Antibody Fv variants against a DUF4404 family protein from Oxalobacter

Target, an Oxalobacter DUF4404 family protein: MICFNEKGDVRMQKIKDKLDQIQTHLSSTQGLDPALKQEYRELDDNIRKMMAVKNENAASDLAIMDSDARRIAAKFEVKHPHVGGLIRQLADILQSMGV

Starting Fv, with heavy (H:) and light (L:) chains each numbered sequentially: VH: QVQLVQSGAEVKKPGSSVKVSCKASGYTFSTLNAHWVRQAPGQGLEWMGEIVLALDEIDYNQRFKGRVTITADESTSTAYMELSSLRSEDTAVYYCARRQLVGGGVETIWGQGTLVTVSS VL: DIVMTQTPLSLSVTPGQPASISCRSSQSLESRPFNNWLHWYLQKPGQSPQLLIYEISNRASGVPDRFSGSGSGTDFTLKISRVEAEDVGVYYCMQSYSVTHTFGQGTKLEIK

In silico complex, binder last:
Amino acid sequence: MICFNEKGDVRMQKIKDKLDQIQTHLSSTQGLDPALKQEYRELDDNIRKMMAVKNENAASDLAIMDSDARRIAAKFEVKHPHVGGLIRQLADILQSMGV
Amino acid sequence: QVQLVQSGAEVKKPGSSVKVSCKASGYTFSTLNAHWVRQAPGQGLEWMGEIVLALDEIDYNQRFKGRVTITADESTSTAYMELSSLRSEDTAVYYCARRQLVGGGVETIWGQGTLVTVSS
Amino acid sequence: DIVMTQTPLSLSVTPGQPASISCRSSQSLESRPFNNWLHWYLQKPGQSPQLLIYEISNRASGVPDRFSGSGSGTDFTLKISRVEAEDVGVYYCMQSYSVTHTFGQGTKLEIK
Repeated sequence: MICFNEKGDVRMQKIKDKLDQIQTHLSSTQGLDPALKQEYRELDDNIRKMMAVKNENAASDLAIMDSDARRIAAKFEVKHPHVGGLIRQLADILQSMGV
Repeated sequence: QVQLVQSGAEVKKPGSSVKVSCKASGYTFSTLNAHWVRQAPGQGLEWMGEIVLALDEIDYNQRFKGRVTITADESTSTAYMELSSLRSEDTAVYYCARRQLVGGGVETIWGQGTLVTVSS
Repeated sequence: DIVMTQTPLSLSVTPGQPASISCRSSQSLESRPFNNWLHWYLQKPGQSPQLLIYEISNRASGVPDRFSGSGSGTDFTLKISRVEAEDVGVYYCMQSYSVTHTFGQGTKLEIK
């Protein structure tokens, strides 16, 4: 039998909700650098893949995604501070998943 | 690097409360988390509860039946654990611990421990 | 609560010899997307606990490679390939699968 841990469903839903929230704001943001948008899409894809499969190195993957999210957030914050802030909140959630 | 410094030892009477503080230094970007673990003399480790601010999680070991309250003040990077209705069997060293992801791995940083002695 | 049962509770080892500690949980710790809720801590004499192995098999920073962890489901093992004097202390497994985290009873390791 394969089960989520007692907190896992709530934590995964928080990630999914934040990813959806960011996607919504990206689709409504004008003047967005296509390269920066692509960097975020790759991050979004990687996070969703991590959540979909059994991951024997979860802390390592979470640390990489946390770092990528913060790097991308900083780039967004230059011209798009609200979206950058949401991506930074995503990083905070990712950093807390293993605690 | 992060260090956790706990408040000093306390001697308490049965029925009273104790509040132990746990201050992190050198930590500036991640949200606060704290786990509280106690160890009675000569005994093993017992998890008491946790607070994880980024996830809005405060969870308690139900064996304490509402006697434990865990709080935090992120502006001072300090977590607190209060244990009420103290009994002699609550005599223990109380530890705080903080977990974080660092460079592809997990670190757990422990405070030095706070001895709480409950005697009549 | 998930009960964590360690065996043996006490272990006396000649330096240079291997040691093995078993940890068994009262229910499976497997989940998705993460299947990594078993950890090992070492408490050396007079010290706070320290993380040794996280997520079944990953060594914490600074932990020598003579320490290894393995297992799945309900059965987990910590191995020390060659015990050294600095390895003395009490070893605890701990599960973070449930809301209430629980430790094993501890295994005291001594040098013969």

Nothing was tested at the bench, and all structures and effects on binding are computed predictions.

Step 1 introduced H:p.Ser30Gln and L:p.Ser31Asp, and the variant ranked lower than the start. H:Ser30 had rested against target Gln95, and L:Ser31 against target Phe4 and Asn5. The variant could not be placed reliably, so its contacts were unknown, although a carboxylate may have been a poor neighbour for the phenyl ring.

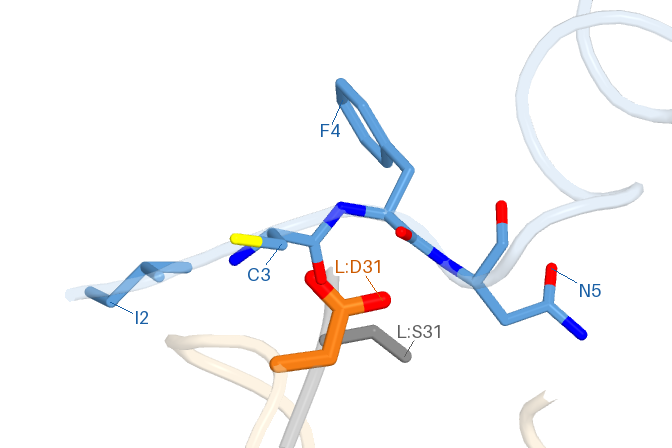
L:p.Ser31Asp is overlaid on the earlier pose near target Phe4 and Asn5, with the old side chain gray, the new one orange and target residues blue. These views use one predicted model apiece and draw its polar contacts as dashes; some don't hold up in repeat predictions, and the text doesn't count them.

Step 2 combined H:p.Val106Ile with L:p.Trp37Arg and was predicted to stabilize the complex, becoming the running best. In CDR-H3, the larger isoleucine packed against target Ala59, which valine had only grazed. In the framework, L:Arg37 exchanged tryptophan's contact with target Asn5 for hydrogen bonds to the backbone of target Met97 and Gly98. These gains apparently outweighed the nearby positive charge of target Arg11 and a lost backbone bond between L:Tyr97 and target Glu6.

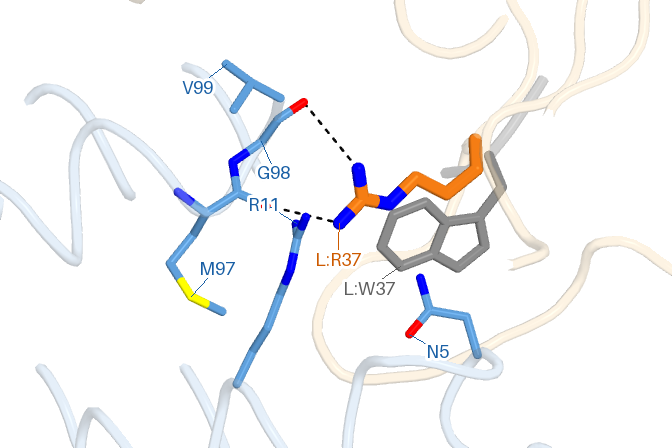
L:p.Trp37Arg is shown with target Asn5, Arg11, Met97 and Gly98.

In step 3, H:p.Glu57Met and L:p.Ser98Arg were together predicted to be strongly deleterious. H:Glu57, in CDR-H2, had formed salt bridges with target Lys7 and Arg11, while L:Ser98 had touched target Glu6. No dependable binding mode emerged, plausibly in part because uncharged methionine cannot pair with those basic residues.

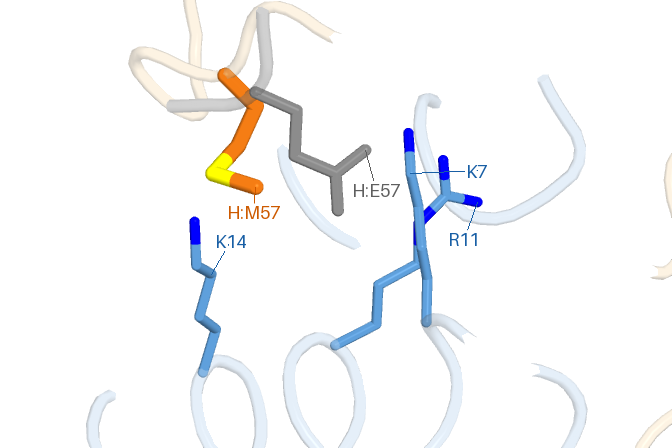
H:p.Glu57Met is superimposed on the earlier pose beside target Lys7, Arg11 and Lys14.

Step 4, H:p.Thr31Asn with L:p.Tyr97Leu, was predicted to be neutral and was not retained. H:Asn31 largely gave up threonine's packing against target Asp92. In CDR-L3, leucine lay against target Glu6 instead of Asn5 and made a main-chain hydrogen bond with target Lys7. H:Glu50 gained a salt bridge to target Arg11, and gains and losses seemed to cancel.

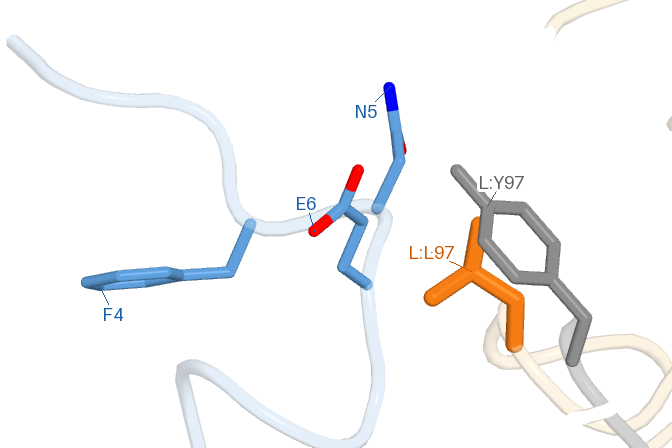
L:p.Tyr97Leu is shown with target Phe4, Asn5 and Glu6.

With L:p.Pro33Tyr and L:p.Tyr54Leu in step 5, the ranking was essentially unchanged, and the running best stood. In CDR-L1, tyrosine kept proline's contact with target Met12 and reached Gly8 and Asp9, but lost the packing against Met51 and the backbone bond to Asn55. In CDR-L2, leucine found no lasting partner to replace target Ala59.

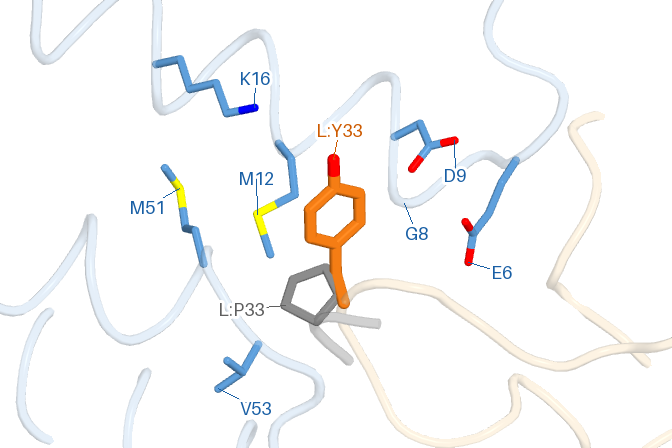
L:p.Pro33Tyr is drawn among target Gly8, Asp9, Met12 and Met51.

Step 6 paired H:p.Glu50Asn with L:p.Glu30Met, and the modelled interaction became much weaker. H:Glu50 had formed a salt bridge with target Lys7, and L:Glu30 with target Lys54. Removing these charges probably explained why the variant had no well-defined placement, though their contributions could not be separated.

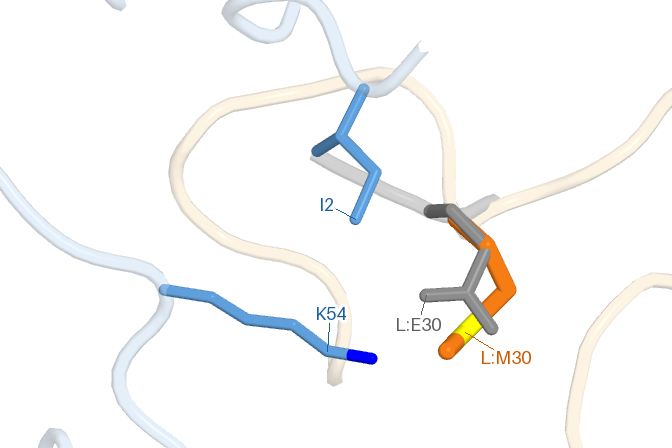
L:p.Glu30Met is overlaid on the earlier pose with target Ile2 and Lys54.

The step 7 variant, carrying H:p.Glu57Ala and L:p.Ser31Asn, ranked far lower. Alanine removed the carboxylate that had engaged target Lys7 and Arg11, and asparagine enlarged a small residue lying against target Phe4 and Asn5. The modelled complex was too uncertain to yield contacts, but the result again suggested a need for an acid at H:57.

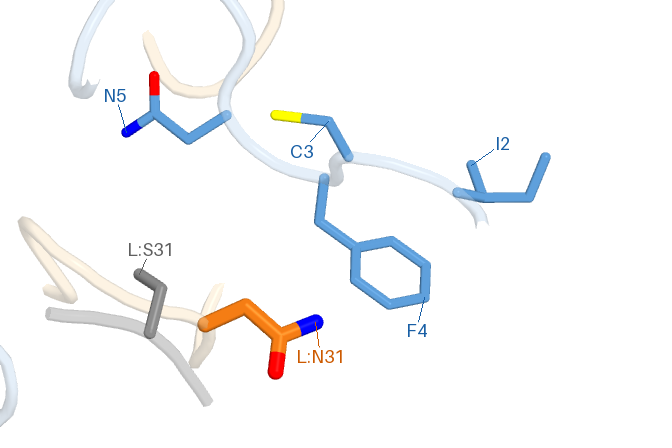
L:p.Ser31Asn is shown beside target Ile2, Cys3, Phe4 and Asn5.

Step 8 tested H:p.Gly104Thr with L:p.Tyr97Leu and ranked about level with the running best, which was kept. In CDR-H3, threonine settled against target Ser60, where glycine had made little contact. L:Leu97 only brushed target Phe4, Asn5 and Lys7, whereas tyrosine had packed against Asn5. Together with step 4, this suggested that the aromatic ring was dispensable in this background.

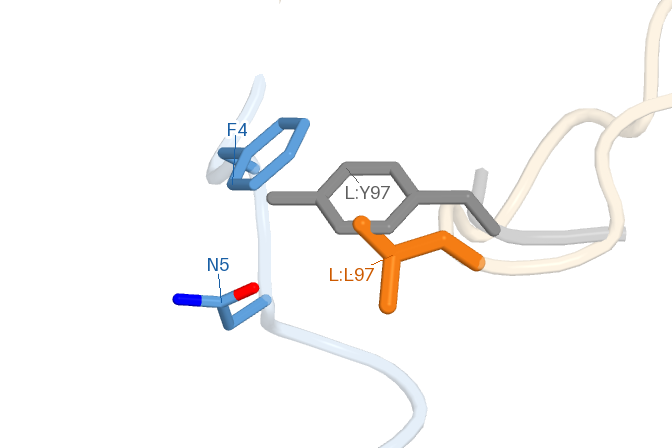
L:p.Tyr97Leu is drawn next to target Phe4 and Asn5.

In step 9, L:p.Pro33Gln and L:p.Tyr97Val gave a variant predicted to bind more tightly, and both mutations were carried forward. L:Gln33 lay against target Gly8 and Met12, giving up proline's contacts with Met51 and Asn55. L:Val97 packed against target Phe4 instead of Asn5 and bonded to the Lys7 backbone. H:Glu50 also gained a salt bridge to target Arg11, but that bridge had appeared in neutral variants too, so it was unlikely to be the whole explanation.

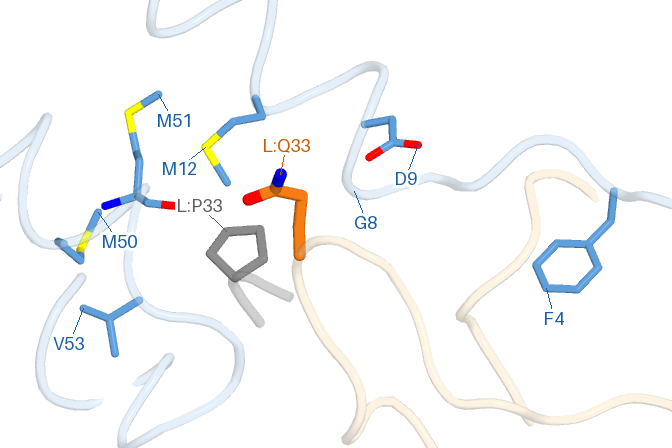
L:p.Pro33Gln is shown with target Gly8, Met12 and Met51.

Step 10 made H:p.Glu57Asp and H:p.Leu101Ile, which were predicted to destabilize the complex. Aspartate kept the salt bridge to target Arg11 but not that to Lys7. In CDR-H3, isoleucine retained leucine's packing against target Leu62 and Ala63 while losing Ala59 and Gln95. Since charge and hydrophobicity were conserved, side-chain reach or shape probably mattered.

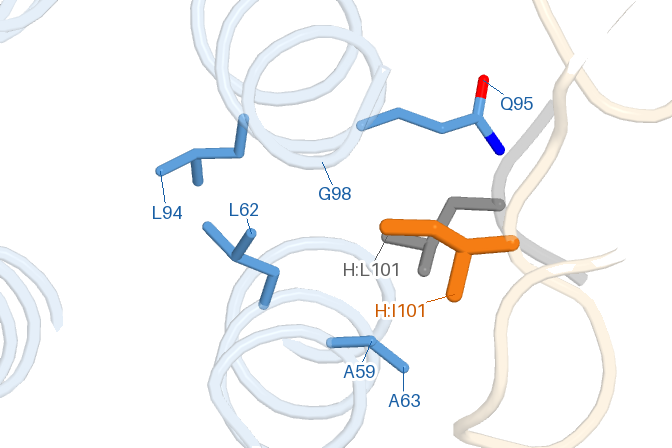
H:p.Leu101Ile is shown with target Ala59, Leu62, Ala63 and Gln95.

After H:p.Asn33Ser and L:p.Phe34Gly in step 11, the Fv was predicted to bind far more weakly. H:Ser33 no longer held target Val99. L:Phe34 had nestled against target Met12, Ala58 and Met97, a nonpolar surface that glycine has no side chain to cover. The Fv shifted, and H:Glu50 lost its salt bridges to target Lys7 and Arg11. New contacts, including a bridge from H:Asp56 to target Lys14, apparently did not compensate.

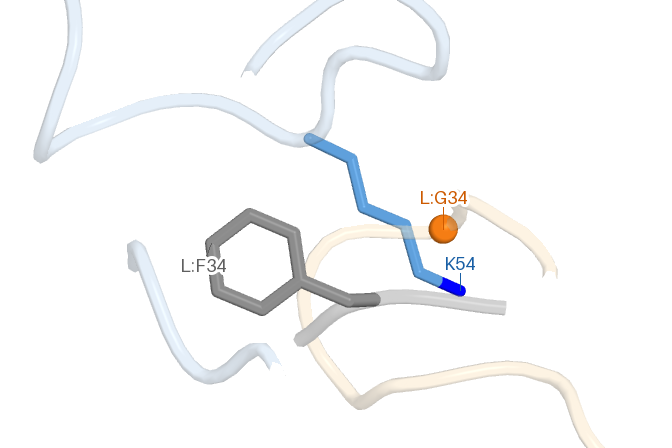
L:p.Phe34Gly is shown near target Lys54, with the old binder superimposed on the new pose.

Step 12 combined L:p.Arg32Tyr with the reversion L:p.Arg37Trp and ranked lower. L:Arg32 had formed a salt bridge with target Asp9 and a backbone hydrogen bond to Glu6, and L:Arg37 had bonded to the main chain of target Met97. Both aromatic replacements made only glancing contact, suggesting that this region favored arginine's polar interactions over ring bulk.

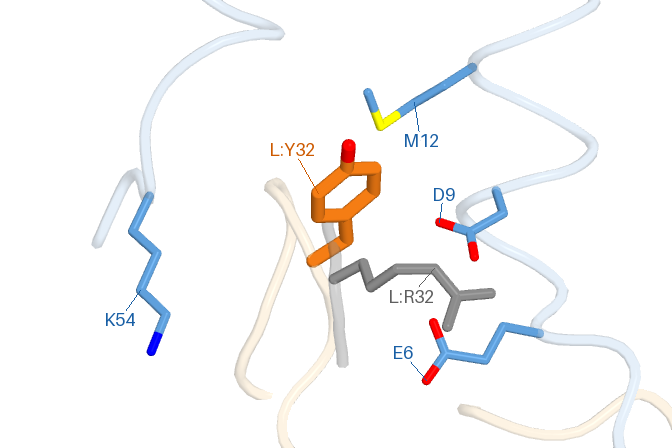
L:p.Arg32Tyr is drawn with target Glu6, Asp9, Met12 and Lys54.

In step 13, H:p.Leu101Gln and L:p.Asn36Leu were predicted to destabilize the complex severely. H:Leu101 had packed against target Ala59, Leu62, Ala63 and Gln95, whereas L:Asn36 had scarcely reached target Asn55. No trustworthy arrangement was obtained. A polar amide on that largely nonpolar patch was a plausible cause, although an effect of L:Leu36 on its own loop could not be excluded.

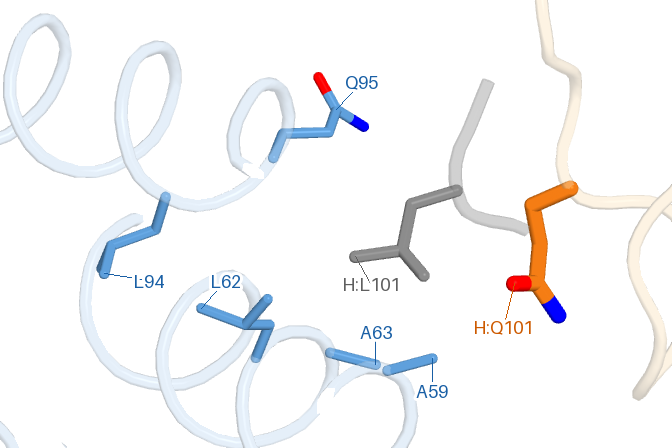
H:p.Leu101Gln is overlaid on the earlier pose with target Ala59, Leu62, Ala63 and Gln95.

Step 14 joined H:p.Leu101Ile to L:p.Ser98Gly, a pair predicted to be neutral and not adopted. Isoleucine lost leucine's packing and merely skimmed target Gln95 and Gly98. Glycine gave up serine's contact with target Phe4, while neighbouring L:Val99 gained a backbone hydrogen bond to target Lys7. The contacts did not readily explain this tolerance, which hinted that H:p.Glu57Asp had been the costlier mutation in step 10.

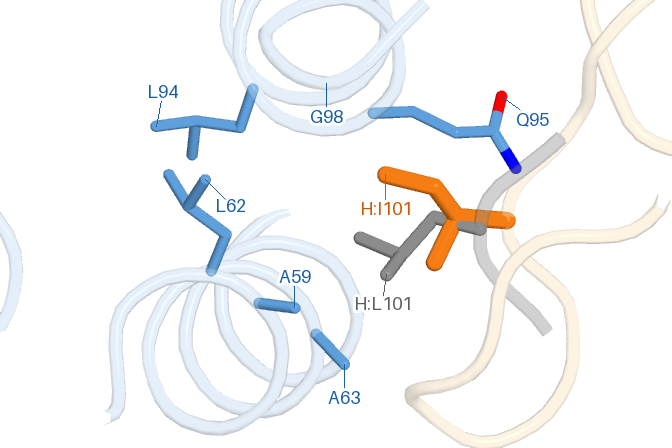
H:p.Leu101Ile is drawn beside target Leu62, Gln95 and Gly98.

With H:p.Arg99Thr and H:p.Gly104Asn in step 15, the modelled interaction got weaker. H:Thr99 still touched target Val99, and H:Asn104 added packing against target Ser60, so the local contacts did not account for the decline. Farther away, H:Glu57 lost its bridge to target Lys7, and H:Ser30 traded packing against target Gln95 for a hydrogen bond to Asp92.

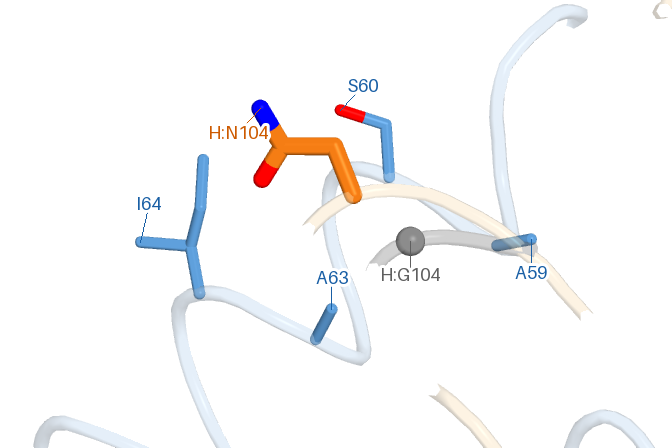
H:p.Gly104Asn is shown with target Ala59, Ser60, Ala63 and Ile64.

Step 16 combined the reversion L:p.Val97Tyr with L:p.His101Ser and was predicted to be beneficial, giving a new running best. Tyrosine kept the backbone bond to target Lys7 and exchanged valine's contact with Phe4 for packing and a hydrogen bond with Glu6. Serine largely withdrew from target Lys7, which histidine had contacted. H:His35 and H:Ile106 gained packing against target Val99 and Gly98, respectively. H:Glu57 and H:Asp59 lost their bridges to target Lys7, so those were apparently not essential here.

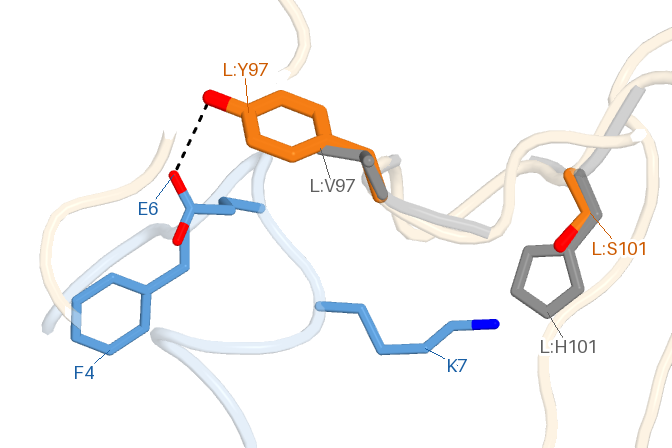
L:p.Val97Tyr and L:p.His101Ser are shown with target Phe4, Glu6 and Lys7.

Step 17 introduced H:p.Leu55Glu and H:p.Ile106Trp and ranked far lower. In CDR-H2, H:Leu55 had lain against target Arg11, Lys14, Ile93 and Ser96, while H:Ile106 had met target Gly98. The variant's position on the target remained unresolved. Despite the basic neighbours, glutamate may have been a poor substitute for leucine's nonpolar packing, or tryptophan may have been too large.

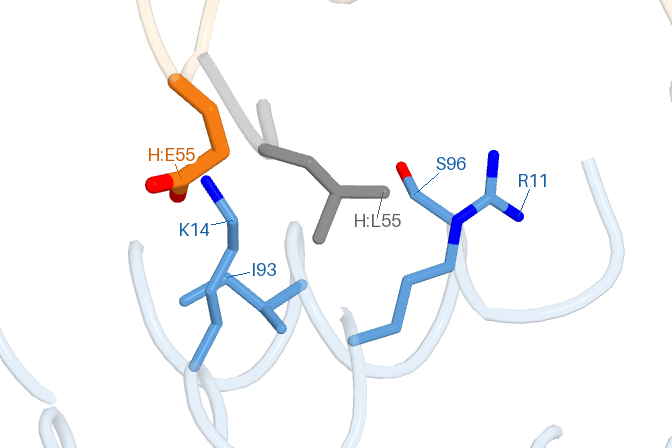
H:p.Leu55Glu is superimposed on the earlier pose among target Arg11, Lys14, Ile93 and Ser96.

The best design overall came from step 16 and ranked far higher than the start, with a confidently predicted interface. It carried H:p.Val106Ile, L:p.Pro33Gln, L:p.Trp37Arg and L:p.His101Ser.

Its sequence was: VH: QVQLVQSGAEVKKPGSSVKVSCKASGYTFSTLNAHWVRQAPGQGLEWMGEIVLALDEIDYNQRFKGRVTITADESTSTAYMELSSLRSEDTAVYYCARRQLVGGGIETIWGQGTLVTVSS VL: DIVMTQTPLSLSVTPGQPASISCRSSQSLESRQFNNRLHWYLQKPGQSPQLLIYEISNRASGVPDRFSGSGSGTDFTLKISRVEAEDVGVYYCMQSYSVTSTFGQGTKLEIK

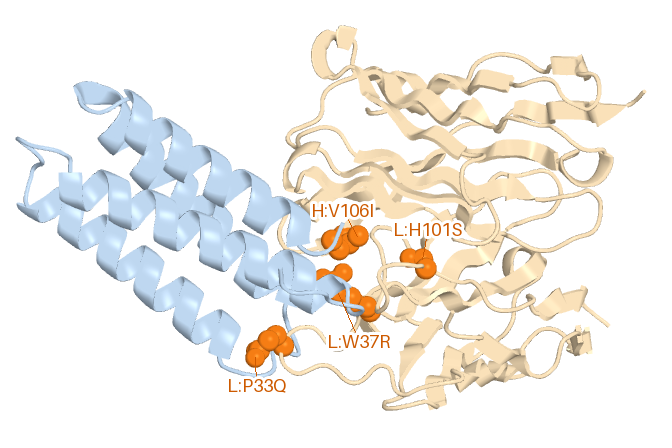
The whole final complex is shown with the target pale blue, the binder pale orange and side chains that differ from the start as orange spheres.

Because mutations were made in pairs, preferences at single positions remained inferences. The predictions favored glutamates facing the target's basic residues: H:Glu50 at Lys7 and Arg11, H:Glu57 at Arg11, and L:Glu30 at Lys54. They also favored hydrophobic side chains, with H:Leu55 against target Ile93 and its neighbours, L:Phe34 against target Met12, Ala58 and Met97, and H:Leu101 against target Ala59, Leu62 and Ala63, where isoleucine was tolerated in one pairing. The target's C-terminal residues were best served by backbone hydrogen bonds from L:Arg37 and H:Arg99, with packing from H:Asn33, H:His35, H:Val52 and H:Ile106. Positions L:33 and L:97 accepted varied side chains, and the best design had hydrogen-bonding glutamine and tyrosine there. The predictions disfavored variants that neutralized the glutamates, made the hydrophobic anchors polar or removed them, enlarged L:Ser31, or replaced L:Arg32 and L:Arg37 together with aromatic residues.